The target is an RNase H family protein from Solanum, possibly a single domain of it.

Target sequence: MEVMKNFTESQDKRIGSSIEKMGDRDRSDVRGQVYSILESPVFELYTTEQRIKAAMILCKDDKKMELFLRMGEHDRQTMMWMAVHDKL

Starting nanobody, numbered sequentially along the chain: QVQLQESGGGLVQAGGSLRLSCAASGIIVSGNVLAWYRQTPGKQRERIAIIIGAGMTLYVDSVKGRFTISRDDAKNTMYLQMNSLIPEDTAVYYCNLLTNRGGIDTYFWGRGTQVTVSS

Nothing was measured: all structures and effects on binding are computed predictions.

The first variant is V33H/A54V/N100S. In the starting binder, V33 (CDR1) rests against target H74 and Q77, A54 (CDR2) has no stable contact, and N100 (CDR3) meets H74. The combination is predicted to improve binding and becomes the reference, the design on which further mutations are made. H33 adds hydrogen bonds to target T78 and the H74 backbone, and binder V54 and I52 reach target W81, although binder G31 loses its backbone bond to H74. Either new set of contacts could explain the gain.

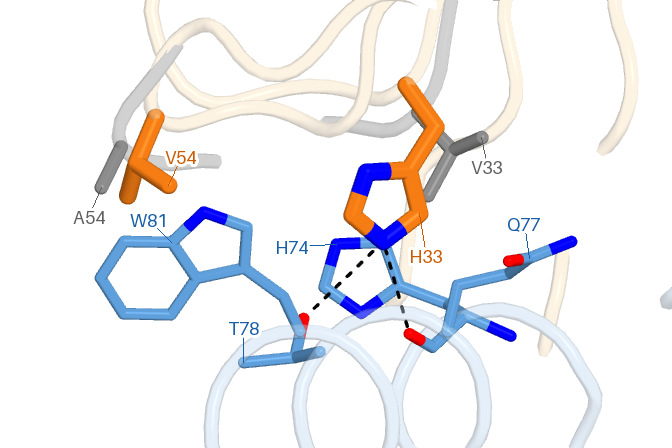
V33H and A54V near target H74, Q77, T78 and W81, with old side chains gray, new ones orange and target residues blue. Dashes in these pictures mark polar contacts in a single prediction; the text goes by what most predictions agree on, which may be fewer bonds.

H33T/L58Q/D105H replaces that histidine, L58 (CDR2), which lies against target L45 and Y46, and D105 (CDR3), which hydrogen-bonds to the target backbone at E73 and H74. Computed binding goes down sharply. The variant cannot be placed reliably on the target, so contacts offer no explanation.

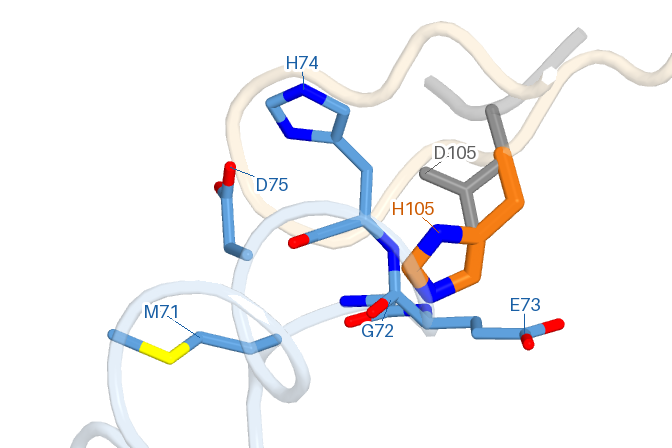
D105H overlaid on the reference pose, beside target G72, E73 and H74.

H33S changes only the residue bonded to target H74 and T78. It underperforms in silico. Binder G31 regains its bond, but S33 only grazes H74, and binder D105 sits near the like-charged target E73. Serine probably gives up the histidine's contacts without supplying a useful one of its own.

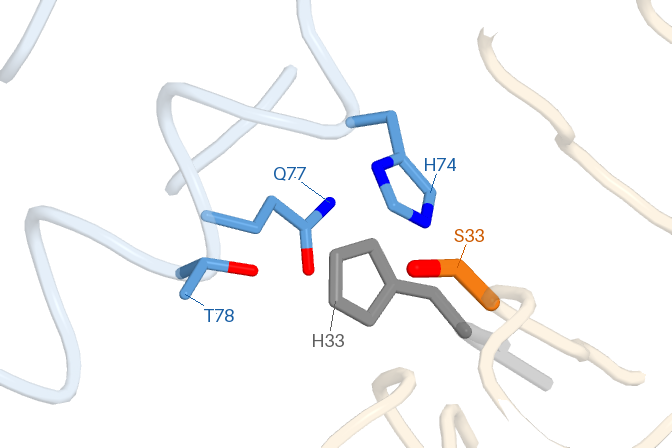
H33S with target H74, Q77 and T78.

In H33T/L58Q/L98I, the mutations at 33 and 58 are joined by one at L98 (CDR3), which leans on target E73 and H74. The set is predicted to be very damaging. No trustworthy complex emerges, and the loss cannot be assigned to any one mutation.

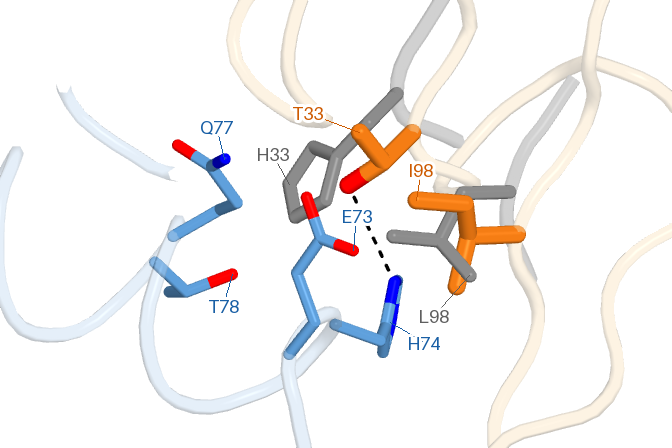
H33T and L98I with target E73, H74, Q77 and T78.

G55D/Y59F alters two CDR2 positions: G55 has no lasting contact, and Y59 just brushes target L45. Computed binding goes up, making this the reference. D55 hydrogen-bonds to target W81 and binder M56 gains target V84, while binder V54 loosens from W81 and F59 stays peripheral. A carboxylate accepting a bond from the indole NH is a plausible cause, though neither mutation is tested alone.

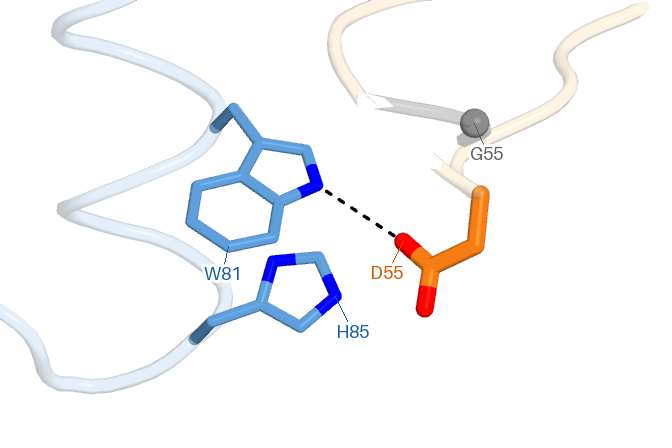
G55D beside target W81 and H85.

L98G removes the side chain lying against target E73 and H74. This is predicted to impair binding severely. The G98 backbone bonds to H74, but target E73 loses its salt bridge with binder R47 and its packing with binder Y107. The leucine's bulk probably holds this cluster together.

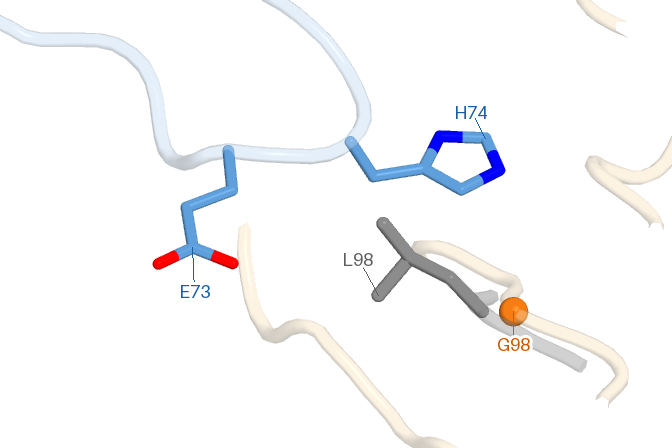
L98G next to target E73 and H74.

N32L/V54Y/L58W mutates N32 (CDR1) and V54, which lightly touch target H74 and W81 respectively, and L58, over target L45 and Y46. The variant underperforms badly in silico and has no dependable pose. The larger aromatic rings might crowd the interface, but no contacts confirm this.

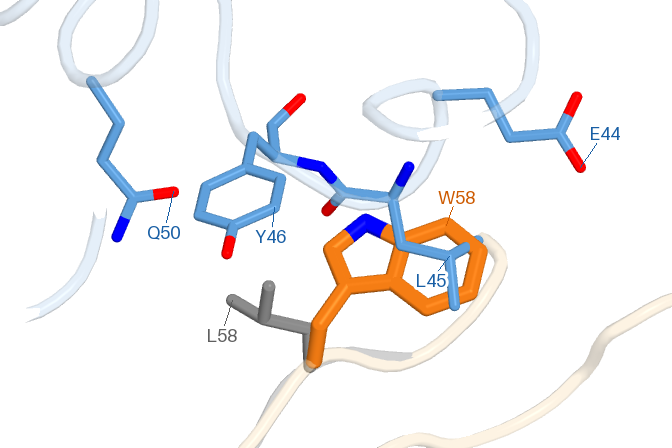
L58W superimposed on the reference pose, near target L45, Y46 and Q50.

N32T/L58Q/S100N changes the same leucine and two neighbors of target H74, the marginal N32 and the more closely packed S100. It is predicted to diminish binding. Q58 keeps the leucine's partners and adds hydrogen bonds to target Q50 and H85. However, binder R47 bonds to target Q77 and loses its E73 salt bridge, and binder H33 comes away from Q77. The new bonds may not repay these losses and the cost of burying an amide.

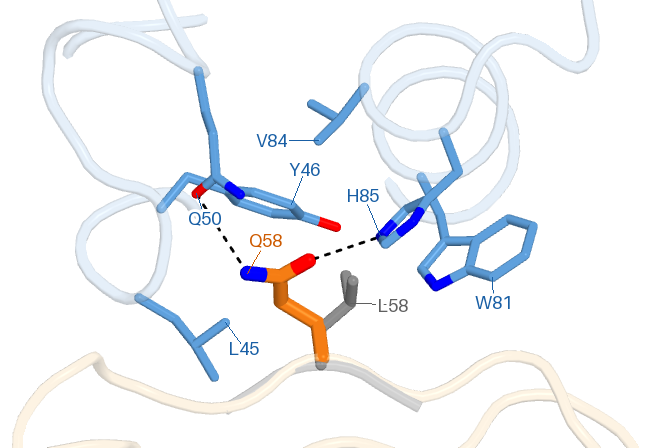
L58Q among target L45, Y46, Q50 and H85, with the reference binder laid onto the new pose.

L58K isolates the position over target L45 and Y46. Computed binding goes down. Lysine retains both contacts and bonds to target Q50, but binder R47 and V60 no longer pack against L45. As with glutamine, an extra hydrogen bond seems a poor trade for leucine's fit on a hydrophobic patch.

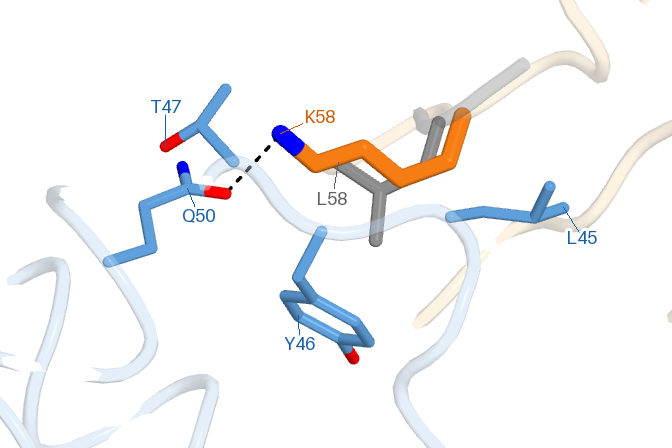
L58K with target L45, Y46, T47 and Q50.

G31L/H33M/T99P replaces the histidine bonded to target H74 and T78, along with G31 (CDR1) and T99 (CDR3), both at the fringe of H74. The result is predicted to be strongly damaging. M33 keeps only the contact with target Q77, and binder I52 and M56 lose target W81 and Y46 respectively. Lost hydrogen bonds or a proline-constrained CDR3 could each contribute.

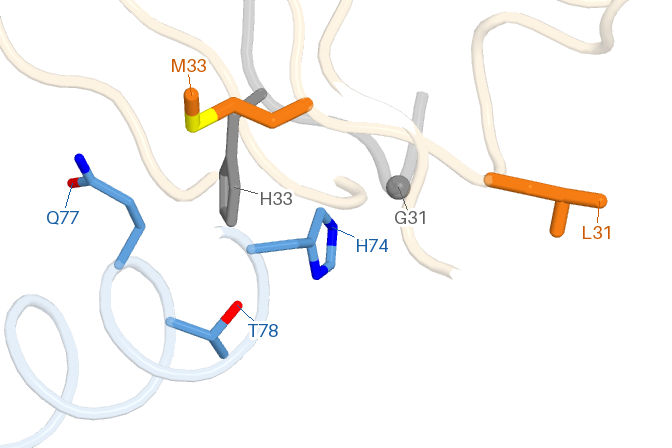
H33M and G31L near target H74, Q77 and T78.

D55G/S100T/D105E alters the binder's bond to target W81, its packing against H74, and the aspartate that grips the E73 and H74 backbone. Computed binding falls steeply, with no reliable pose. Glutamate preserves the charge but may be too long for those backbone bonds, although the other mutations cloud that reading.

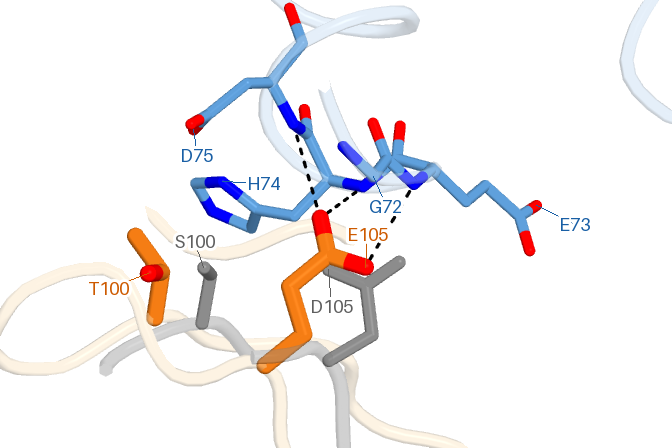
D105E and S100T with target G72, E73, H74 and D75.

T99I/D105Q pairs another replacement of that aspartate with one at T99, which scarcely reaches target H74. This is predicted to impair binding greatly, and the binding geometry is unresolved. Since T99 contributes little contact, losing D105 is the likelier cause.

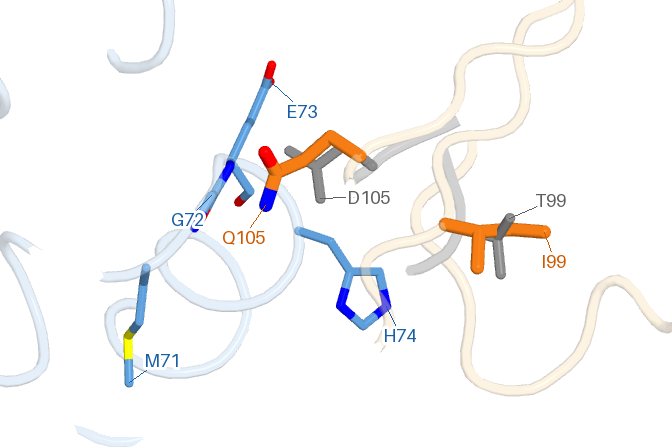
D105Q and T99I overlaid on the reference pose, by target G72, E73 and H74.

I52S/M56I/D105L changes the aspartate plus two CDR2 residues: I52, against target Q77 and W81, and M56, among target Y46, W81, V84 and H85. In silico it underperforms by a wide margin. No credible complex is available to separate lost hydrophobic packing from lost backbone bonds.

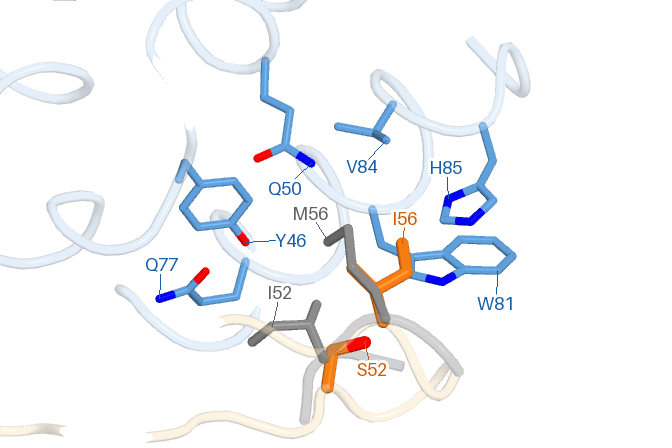
M56I and I52S laid onto the reference pose, with target Y46, Q77, W81, V84 and H85.

L58F/Y107V mutates the leucine on target L45 and Y46, and Y107 (CDR3), which both packs against and hydrogen-bonds to target E73. The pair is predicted to diminish binding heavily, and its placement is uncertain. Valine cannot make the tyrosine's bond and phenylalanine may fit poorly, so either could be responsible.

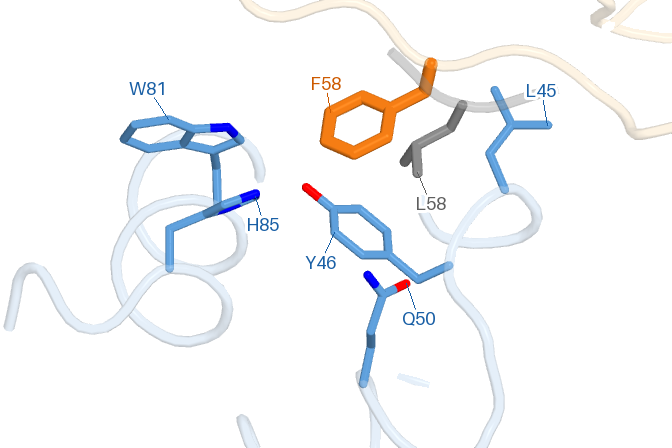
L58F near target L45, Y46, Q50, W81 and H85.

H33N/I50V/D55L changes the histidine at target H74 and T78, I50 (CDR2) on target L45, and the aspartate bonded to target W81. Computed binding drops far below the reference. Leucine cannot accept the W81 bond, but without a convincing pose the cause remains open.

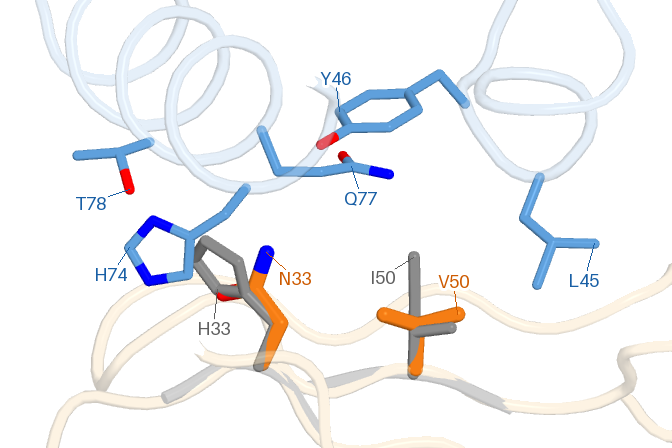
H33N and I50V superimposed on the reference pose, with target L45, Y46, H74, Q77 and T78.

H33T alone replaces the ring that contacts target H74, Q77 and T78. It is predicted to boost binding and becomes the reference. T33 hydrogen-bonds to H74, and the binder's G31 backbone does so again. Binder V54 returns to target W81, while binder I52 shifts from W81 to Y46. Serine also restores the G31 bond, so threonine's advantage probably lies in its own bond, with the branched side chain positioning the hydroxyl. The earlier losses in variants containing H33T therefore appear to depend on the accompanying mutations.

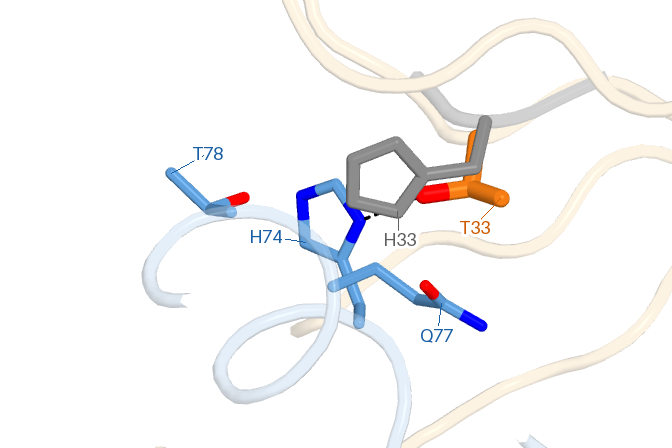
H33T beside target H74, Q77 and T78.

The best design overall carries V33T/A54V/G55D/Y59F/N100S. It far outperforms the starting nanobody in silico, with moderate confidence in the modelled interface.

Final sequence: QVQLQESGGGLVQAGGSLRLSCAASGIIVSGNTLAWYRQTPGKQRERIAIIIGVDMTLFVDSVKGRFTISRDDAKNTMYLQMNSLIPEDTAVYYCNLLTSRGGIDTYFWGRGTQVTVSS

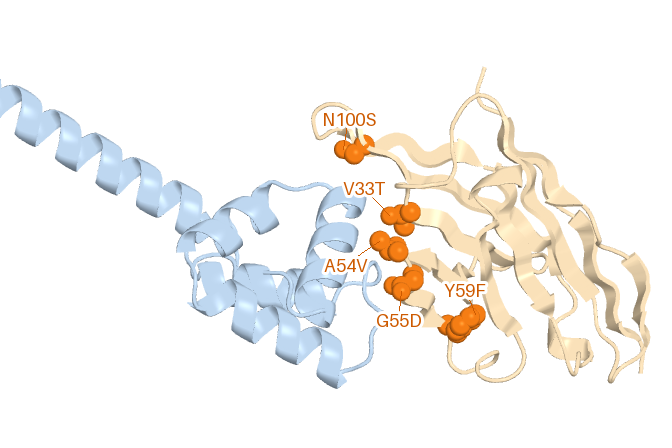
The final complex, with the target pale blue, the binder pale orange and side chains that differ from the start as orange spheres.

The predictions favor a binder that engages two patches. Around target E73 and H74, they favor threonine at binder position 33 and the G31 backbone bonding to H74, R47 and Y107 holding E73, leucine filling position 98, and aspartate at 105 bonding to the target backbone. Across target L45, Y46 and W81, they favor aliphatic packing from binder I50, I52, V54, M56, L58 and V60, with a hydrogen-bond acceptor at 55 for W81.

Single mutations argue against serine at 33, lysine at 58 and glycine at 98. Replacing D105 or Y107, or putting glutamine or an aromatic ring at 58, also accompanies weaker predicted binding, though these are seen only in combinations. Extra hydrogen bonds are best avoided when they cost the packing on target L45 or the salt bridge to E73.